The target was phospholipase D from Betaproteobacteria.

Target sequence: MRKIVPLFLICALAISPAYARKKSAAQELEGAVTSMLQPGSFKVPATGEIEVAFSPNEGAEKLVIKTIDSARSSIRLMAYSFTSAAVVSALLHAKKRGVDVAMVVDSKGNMDEDRSGKATAALSTLATAGVSVRTISIFAIAHDKTIIVDEATVETGSYNFTSSAATRNSENVIVHWNNPQLAAVYLKHFERNWKQGVDFKKRY

Starting nanobody, numbered sequentially along its chain: QVQLQESGGGLVQAGGSLRLSCAVSGITFSKAAFYWYRQAPGKQRELVAIIVDLIYKDYADSAKGRFTISRDNTKNTVYLQMDNLKPEDTAVYYCNADDSRGDYWGQGTQVTVSS

In silico complex, binder last:
Amino acid sequence: MRKIVPLFLICALAISPAYARKKSAAQELEGAVTSMLQPGSFKVPATGEIEVAFSPNEGAEKLVIKTIDSARSSIRLMAYSFTSAAVVSALLHAKKRGVDVAMVVDSKGNMDEDRSGKATAALSTLATAGVSVRTISIFAIAHDKTIIVDEATVETGSYNFTSSAATRNSENVIVHWNNPQLAAVYLKHFERNWKQGVDFKKRY
Amino acid sequence: QVQLQESGGGLVQAGGSLRLSCAVSGITFSKAAFYWYRQAPGKQRELVAIIVDLIYKDYADSAKGRFTISRDNTKNTVYLQMDNLKPEDTAVYYCNADDSRGDYWGQGTQVTVSS
């Protein structure tokens, strides 16, 4: 004779406060990994330090350069407009230090719409120095303005890598120092764009 | 305040050489990148050479092997040495500086290469 177990006994076990405290570090990590594998937003722990600066002339360019100058092993950069001589110089110096530098920039904005030629000159100079440079054209605009340093630090905000962003526009720059979980999320975004980019053609 | 003044243009026969100078004032010269542009009659202005610092330089394909950009931080001057000049190099040559504060242009100097 099979008797139904009393529903009250099952409900009492389900209501126990002990279930709320049994979440392990493994369950928290599994949740983060699952979020990275599915469409939608990502939650990461707020670790490390946050540094912010603004423009015009309120430290935004300095903070961007400081972030590049901090690099010891790798830089991954996503850009829309890319014409800043200061940013080019910082990236060249990083490459001279032996940092692995790769970047993907919007094709139309830098190759077609920049009548000054400074964008293609910047990309060419960086490619000649051994920076891995790609352009991407599959989106209406590749509008990211982001630098990922040493797989641990993320710089982002409104700041295009241009002199106007430093001195004429209202811009914000935020740097998440030493947050590898945030950097990992941004690196997957970089890789999504990178694999769909085209190698920048070097001039002979 | 910021001034870029080109000099050294002129008339030269094909195969000859010219050295352009760009005297710069009103900026922190050692922290600026410098550019040479040219504009031939009926053509759009084109970038010819860039110097970022004493080491990093680049050139348009039409200038590689014939033109050399350099800078002298003690004289606040940028140079363009142009060798083996061709009639196609005939243009007004402009010096340009870019630093964190802005984008600055000289008035240009005419280079004419006769056959």

The structures and binding effects described here may be plausible, but all were computed and none was measured.

The first mutant, Y56L in the nanobody's CDR2, was predicted to destabilize the complex relative to the starting design, which remained the baseline. The swap replaced an aromatic ring and its hydroxyl with a smaller aliphatic side chain. Neither design could be placed reliably on the target, so no particular contact explained the difference.

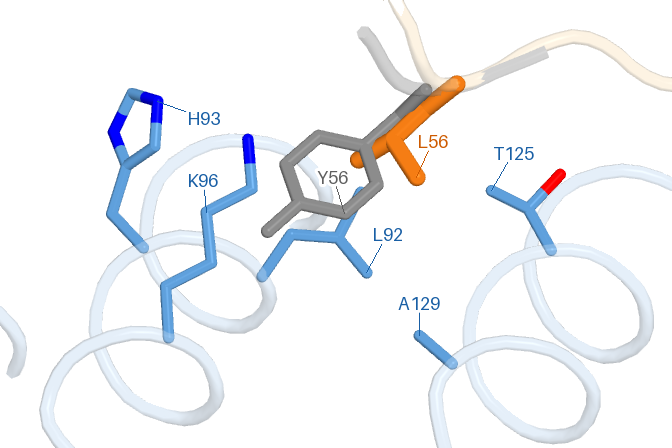
The Y56L swap near target L92, H93, K96 and T125, with the old side chain in gray, the new one in orange and target residues in blue. In every panel, a dashed line is a polar contact in that particular model; the text goes by what most predictions agree on, which may be fewer bonds.

The CDR3 mutant N96E+D98T was also predicted to destabilize the complex and was dropped. It added a negative charge at binder position 96 and removed one at 98. With the binding geometry still uncertain and both changes made together, the loss could not be assigned to either.

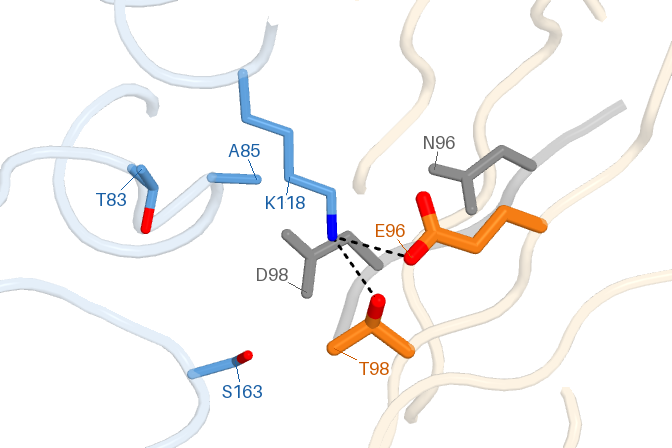
N96E+D98T, shown with target T83, A85, K118 and S163.

R101S, further along CDR3, was predicted to stabilize the complex and became the baseline. The nanobody now took up a defined position, with S101 just grazing the target's helical residues T167 and R168. Since serine made so little contact, the benefit probably came from removing arginine, whose long, positively charged side chain may have been hard to accommodate beside target R168.

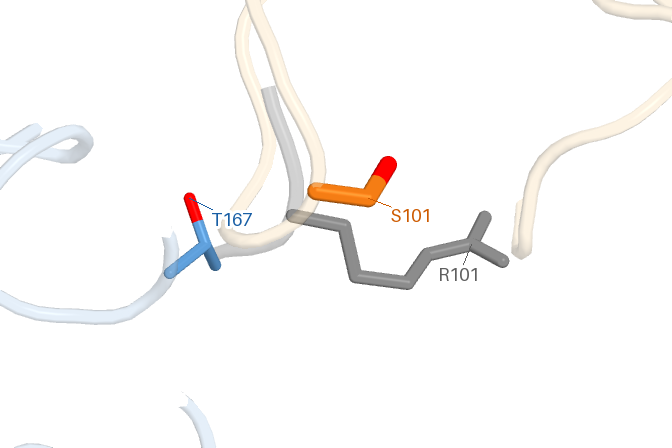
The R101S swap beside target T167.

On this baseline, D98F was predicted to destabilize the complex severely. Binder D98 had formed a salt bridge with target K118 and a hydrogen bond to target S163. Phenylalanine could provide neither, and the mutant had no well-defined binding mode. Lost polar contacts, the bulk of the ring or both could have been responsible, and aspartate was kept.

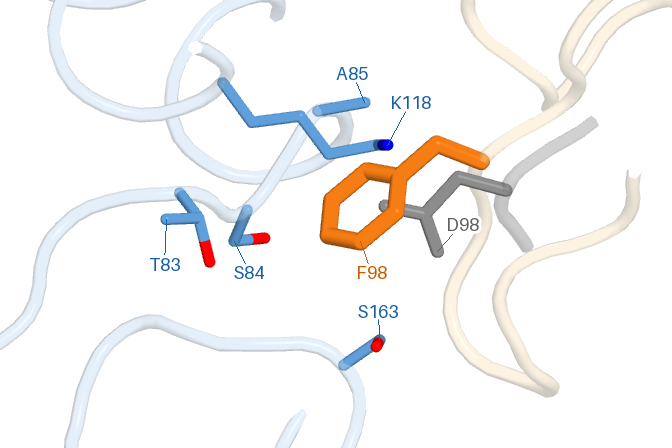
D98F among target T83, S84, A85, K118 and S163.

The mutant V52I+N96W was likewise predicted to destabilize the complex greatly. In the baseline, V52 of CDR2 rested against target S89, while N96 of CDR3 hydrogen-bonded to target K118. Both swaps added bulk, and the nanobody no longer settled into a clear orientation. Crowding was a possible cause, but neither swap was tested alone and neither was retained.

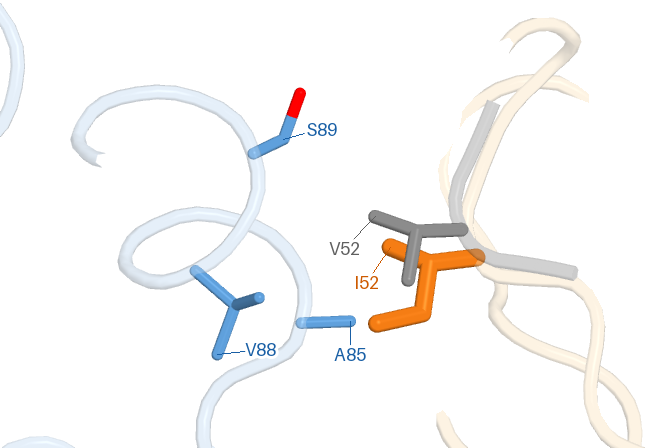
The V52I swap of V52I+N96W, with target A85, V88 and S89.

In CDR1, A33R+Y35E was predicted to destabilize the complex and was set aside. Binder A33 had only brushed target A85, whereas Y35 had lain against target K118. The mutant replaced a small side chain and an aromatic one with charged residues, and its placement became uncertain. The share of each swap was unresolved.

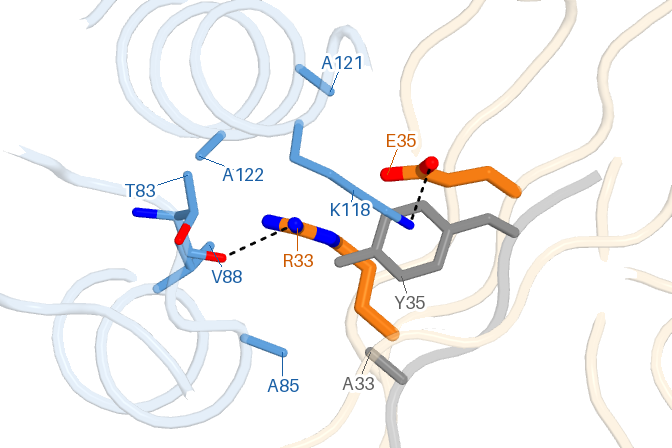
A33R+Y35E near target T83, A85, V88, K118, A121 and A122.

The single swap Y35D was predicted to destabilize the complex strongly. An acid might seem a natural partner for target K118, yet no dependable binding geometry emerged. Lysine carries its charge at the end of a hydrocarbon chain, and a tyrosine ring probably offered that chain a surface that the short aspartate could not. Y35 stayed in the baseline.

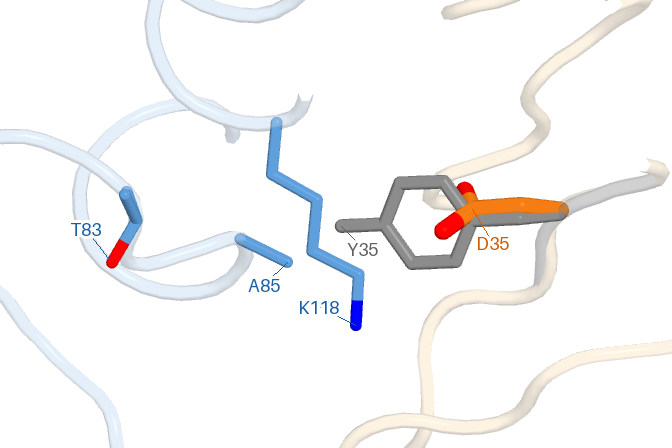
The Y35D mutant laid onto the earlier design's pose, with target T83, A85 and K118.

Y56L, now made on the R101S baseline, was predicted to destabilize the complex by a wide margin and was again discarded. Here the role of the tyrosine could be seen: it lay against target L92 and hydrogen-bonded to that residue's backbone. Leucine preserved hydrophobic character but lacked the hydroxyl, the flat face and the reach, which may explain why the mutant could not be positioned with confidence.

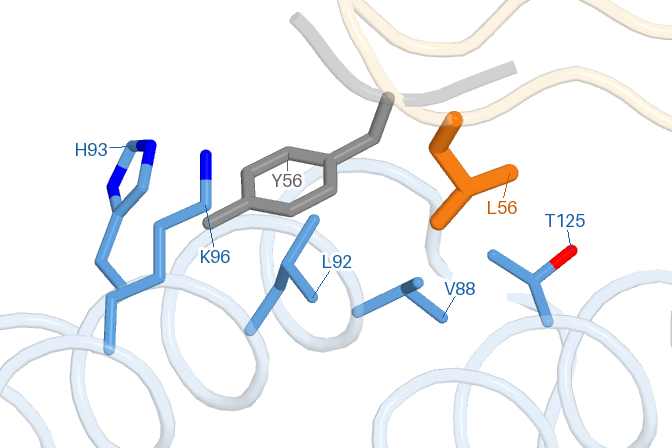
Y56L alongside target V88, L92, H93, K96 and T125.

With S101L, the swap was predicted to destabilize the complex, so serine was retained. Its light contact with target T167 and R168 gave way to an ill-defined arrangement of the two proteins. Because neutral leucine and charged arginine both fared worse than serine, charge repulsion alone was an incomplete explanation. The position appeared to prefer a small polar residue.

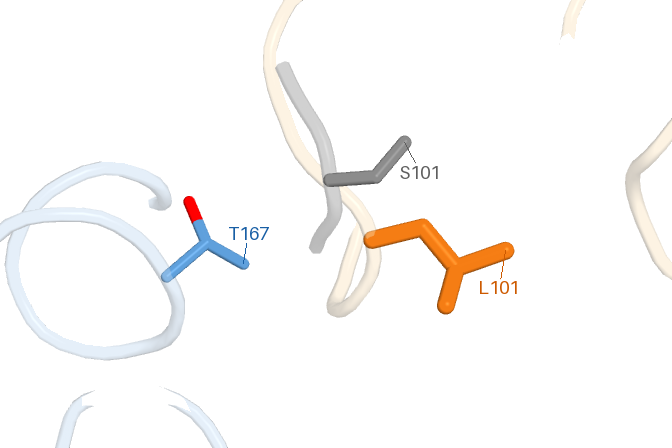
The S101L swap next to target T167.

D58Y, in CDR2, was predicted to stabilize the complex greatly and was carried forward with R101S. The aspartate had seemed well supplied with partners on the target: a hydrogen bond to S124, a salt bridge with K202, and both packing and a backbone hydrogen bond with Y204. Tyrosine instead leaned on target A121, and the nanobody shifted. Its framework residue L47 moved from target Y204 to G117, and its I55 came against target L92 and H93. Meanwhile, binder V52 lost its packing with target S89, and binder Y56 lost its hydrogen bond to the backbone of target L92.

The gain may therefore have come from the rearrangement as a whole. Exposed polar contacts compete with water, and nonpolar packing against the target's helices may have been worth more than the bonds given up.

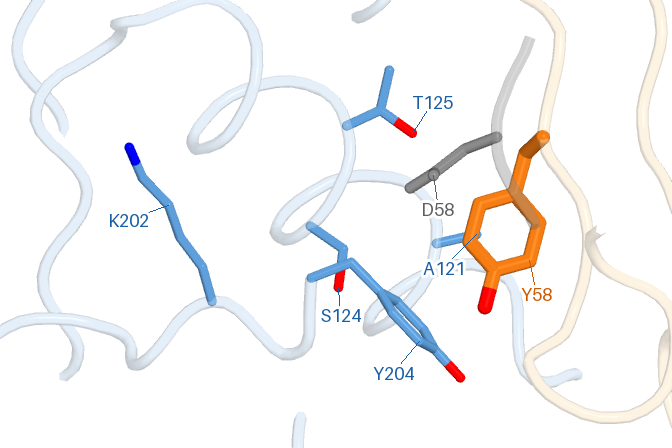
D58Y with target A121, S124, T125, K202 and Y204.

V52A+D99K was predicted to stabilize the complex further, and both swaps entered the baseline. Binder position 52 changed little, going from marginal contact with target A85 and S89 to marginal contact with A85 alone. In CDR3, D99 had scarcely reached target T167, whereas K99 lay along it and formed a salt bridge with target E61. At the same time, binder D98 lost its bonds to target K118 and S163. The new charge pair was an appealing explanation, although a contribution from V52A could not be excluded.

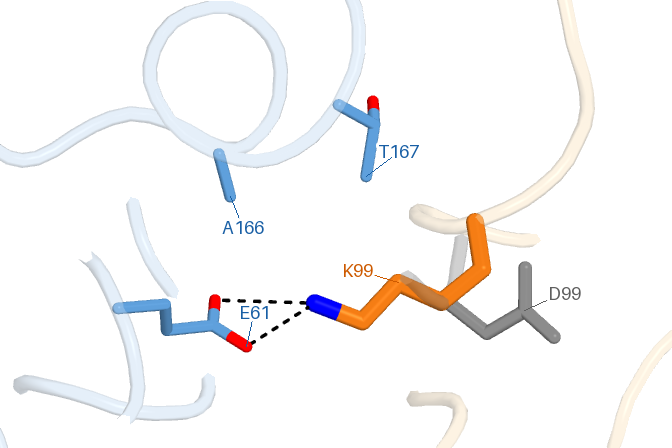
The D99K swap of V52A+D99K, with target E61, A166 and T167.

Against that baseline, D98Y was predicted to destabilize the complex sharply and was not kept. By now D98 only skimmed target A85 and S163, so it had no salt bridge to lose. The tyrosine met a different patch, target K95, K96 and A129, in a shifted arrangement that separated binder Y56 from target S89 and broke the bridge between binder K99 and target E61. Taken with D98F, this suggested that a large ring at position 98 did not fit the favored orientation.

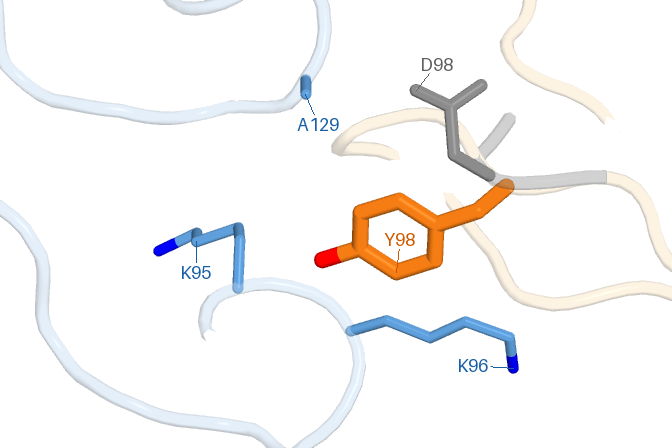
D98Y with target K95, K96 and A129, the old binder laid onto the new pose.

Y35A was predicted to destabilize the complex, leaving the baseline unchanged. Alanine made no lasting contact where the tyrosine had rested on target K118. That lysine gained a hydrogen bond from binder N96 and a salt bridge from binder D98, but these apparently did not compensate. As this swap introduced no charge, it pointed to loss of the ring as a cost shared by all the position 35 mutants.

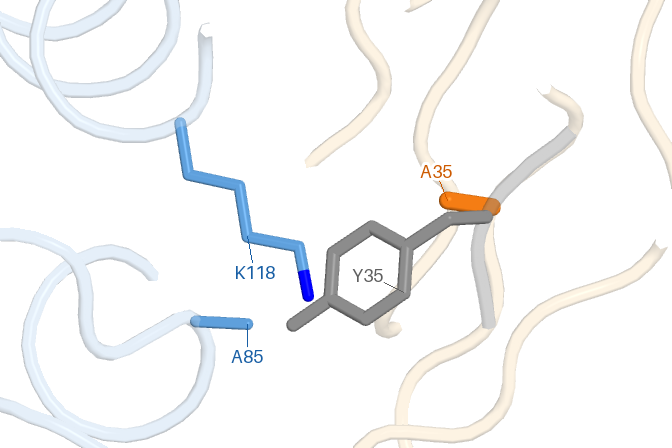
The Y35A swap facing target A85 and K118.

The CDR3 swap G102D was predicted to leave stability essentially unchanged and was not adopted. Glycine had made only glancing contact with target R168, while aspartate formed a salt bridge with it. The attraction may have been offset by the cost of stripping water from the charged groups and restricting their motion.

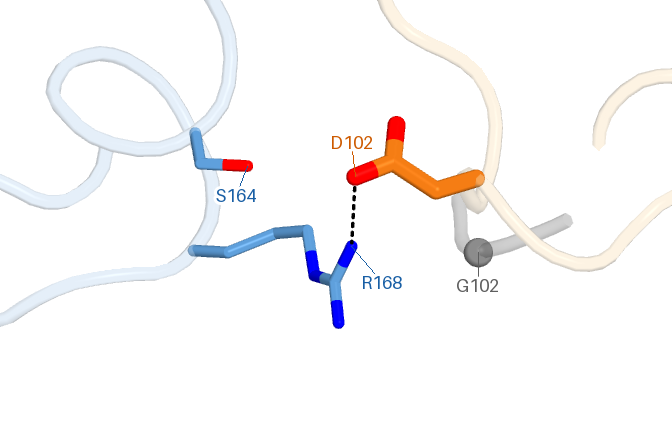
G102D with target S164 and R168, the old binder laid onto the new pose.

At the same position, G102Q was predicted neither to stabilize nor to destabilize the complex appreciably. Glutamine, like glycine, hardly engaged target R168. The two mutants together suggested a tolerant site at the edge of the interface, and the baseline kept G102.

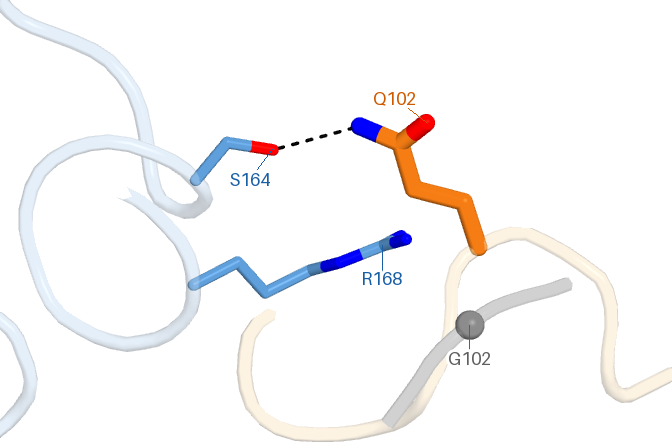
G102Q near target S164 and R168.

K57S, in CDR2, made little difference to predicted stability and was not carried forward. Both lysine and serine had only a tenuous contact with target T125. Although it lay between the binder's contacting tyrosines Y56 and Y58, this side chain seemed to contribute little to recognition.

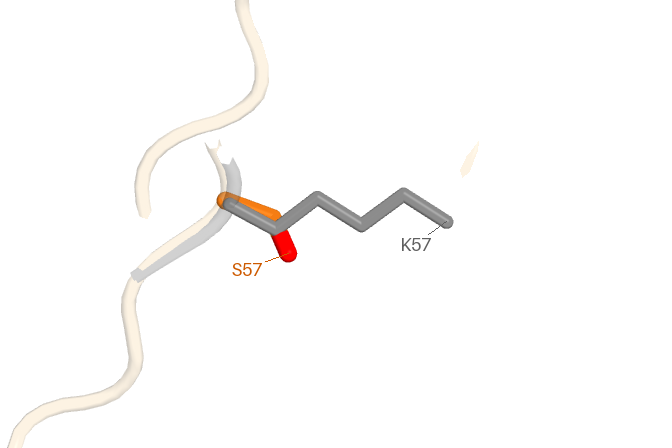
The K57S swap, with no target residue close enough to be drawn.

For I55S, predicted stability was again about level with the baseline, which retained isoleucine. I55 had nestled against target S89, L92, H93 and K96. Serine kept the contact with L92 and hydrogen-bonded to H93 and K96. This helical surface offered both hydrocarbon and polar groups, so the new bonds plausibly made up for the reduced packing.

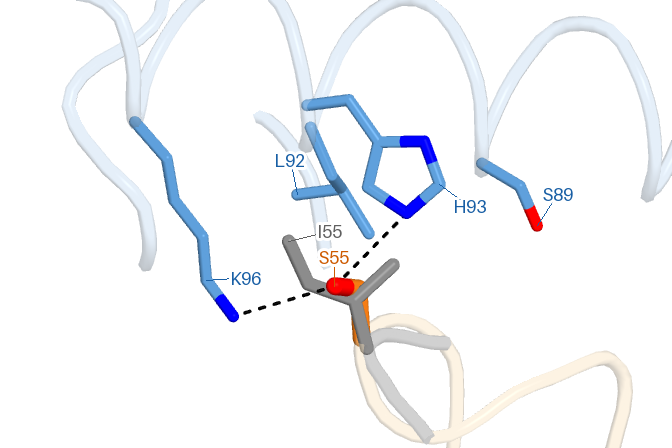
I55S against target S89, L92, H93 and K96.

The swap Y58D was predicted to destabilize the complex, and tyrosine was kept. The restored aspartate hydrogen-bonded to target T125 in place of the ring's contact with target A121, and it did not recover its earlier partners. Tyrosine had thus outperformed aspartate in two backgrounds, supporting the inference that the small methyl side chain of target A121 was better matched by a broad nonpolar face.

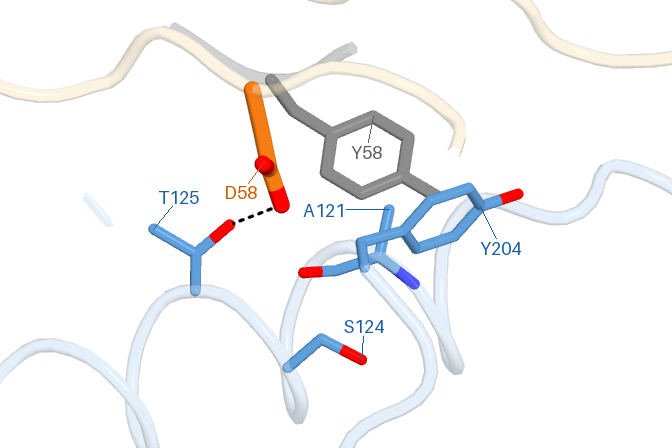
Y58D with target A121, S124, T125 and Y204.

The best design overall carried V52A+D58Y+D99K+R101S, which together were predicted to stabilize the complex greatly relative to the start and gave a confidently modelled interface.

Final sequence: QVQLQESGGGLVQAGGSLRLSCAVSGITFSKAAFYWYRQAPGKQRELVAIIADLIYKYYADSAKGRFTISRDNTKNTVYLQMDNLKPEDTAVYYCNADKSSGDYWGQGTQVTVSS

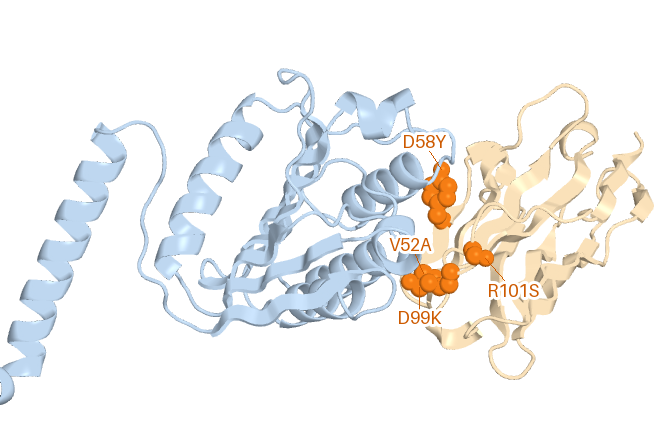
The whole final complex, with the target in pale blue, the binder in pale orange and the side chains that differ from the start as orange spheres.

For this target, the predictions favored a binder that laid aromatic side chains against the helices: Y35 on target K118, Y58 on target A121, and Y56 across target A85, V88, S89, L92 and T125. Every mutant that replaced one of these tyrosines fared worse. Around them, binder D53 hydrogen-bonded to target S89, framework Y37 hydrogen-bonded to the backbone of target S116, and framework L47 rested on target G117, though these binder positions were never varied. In CDR3, the predictions favored a small polar residue at 101 and a lysine at 99 within reach of target E61, the latter tested only together with alanine at 52.

Binder position 55 accepted either nonpolar packing or hydrogen bonding, and positions 57 and 102 were indifferent to the swaps tried, even one that added a salt bridge. The predictions argued against acids or alanine at 35, leucine at 56, aspartate at 58, aromatic rings at 98 and bulky side chains at 101.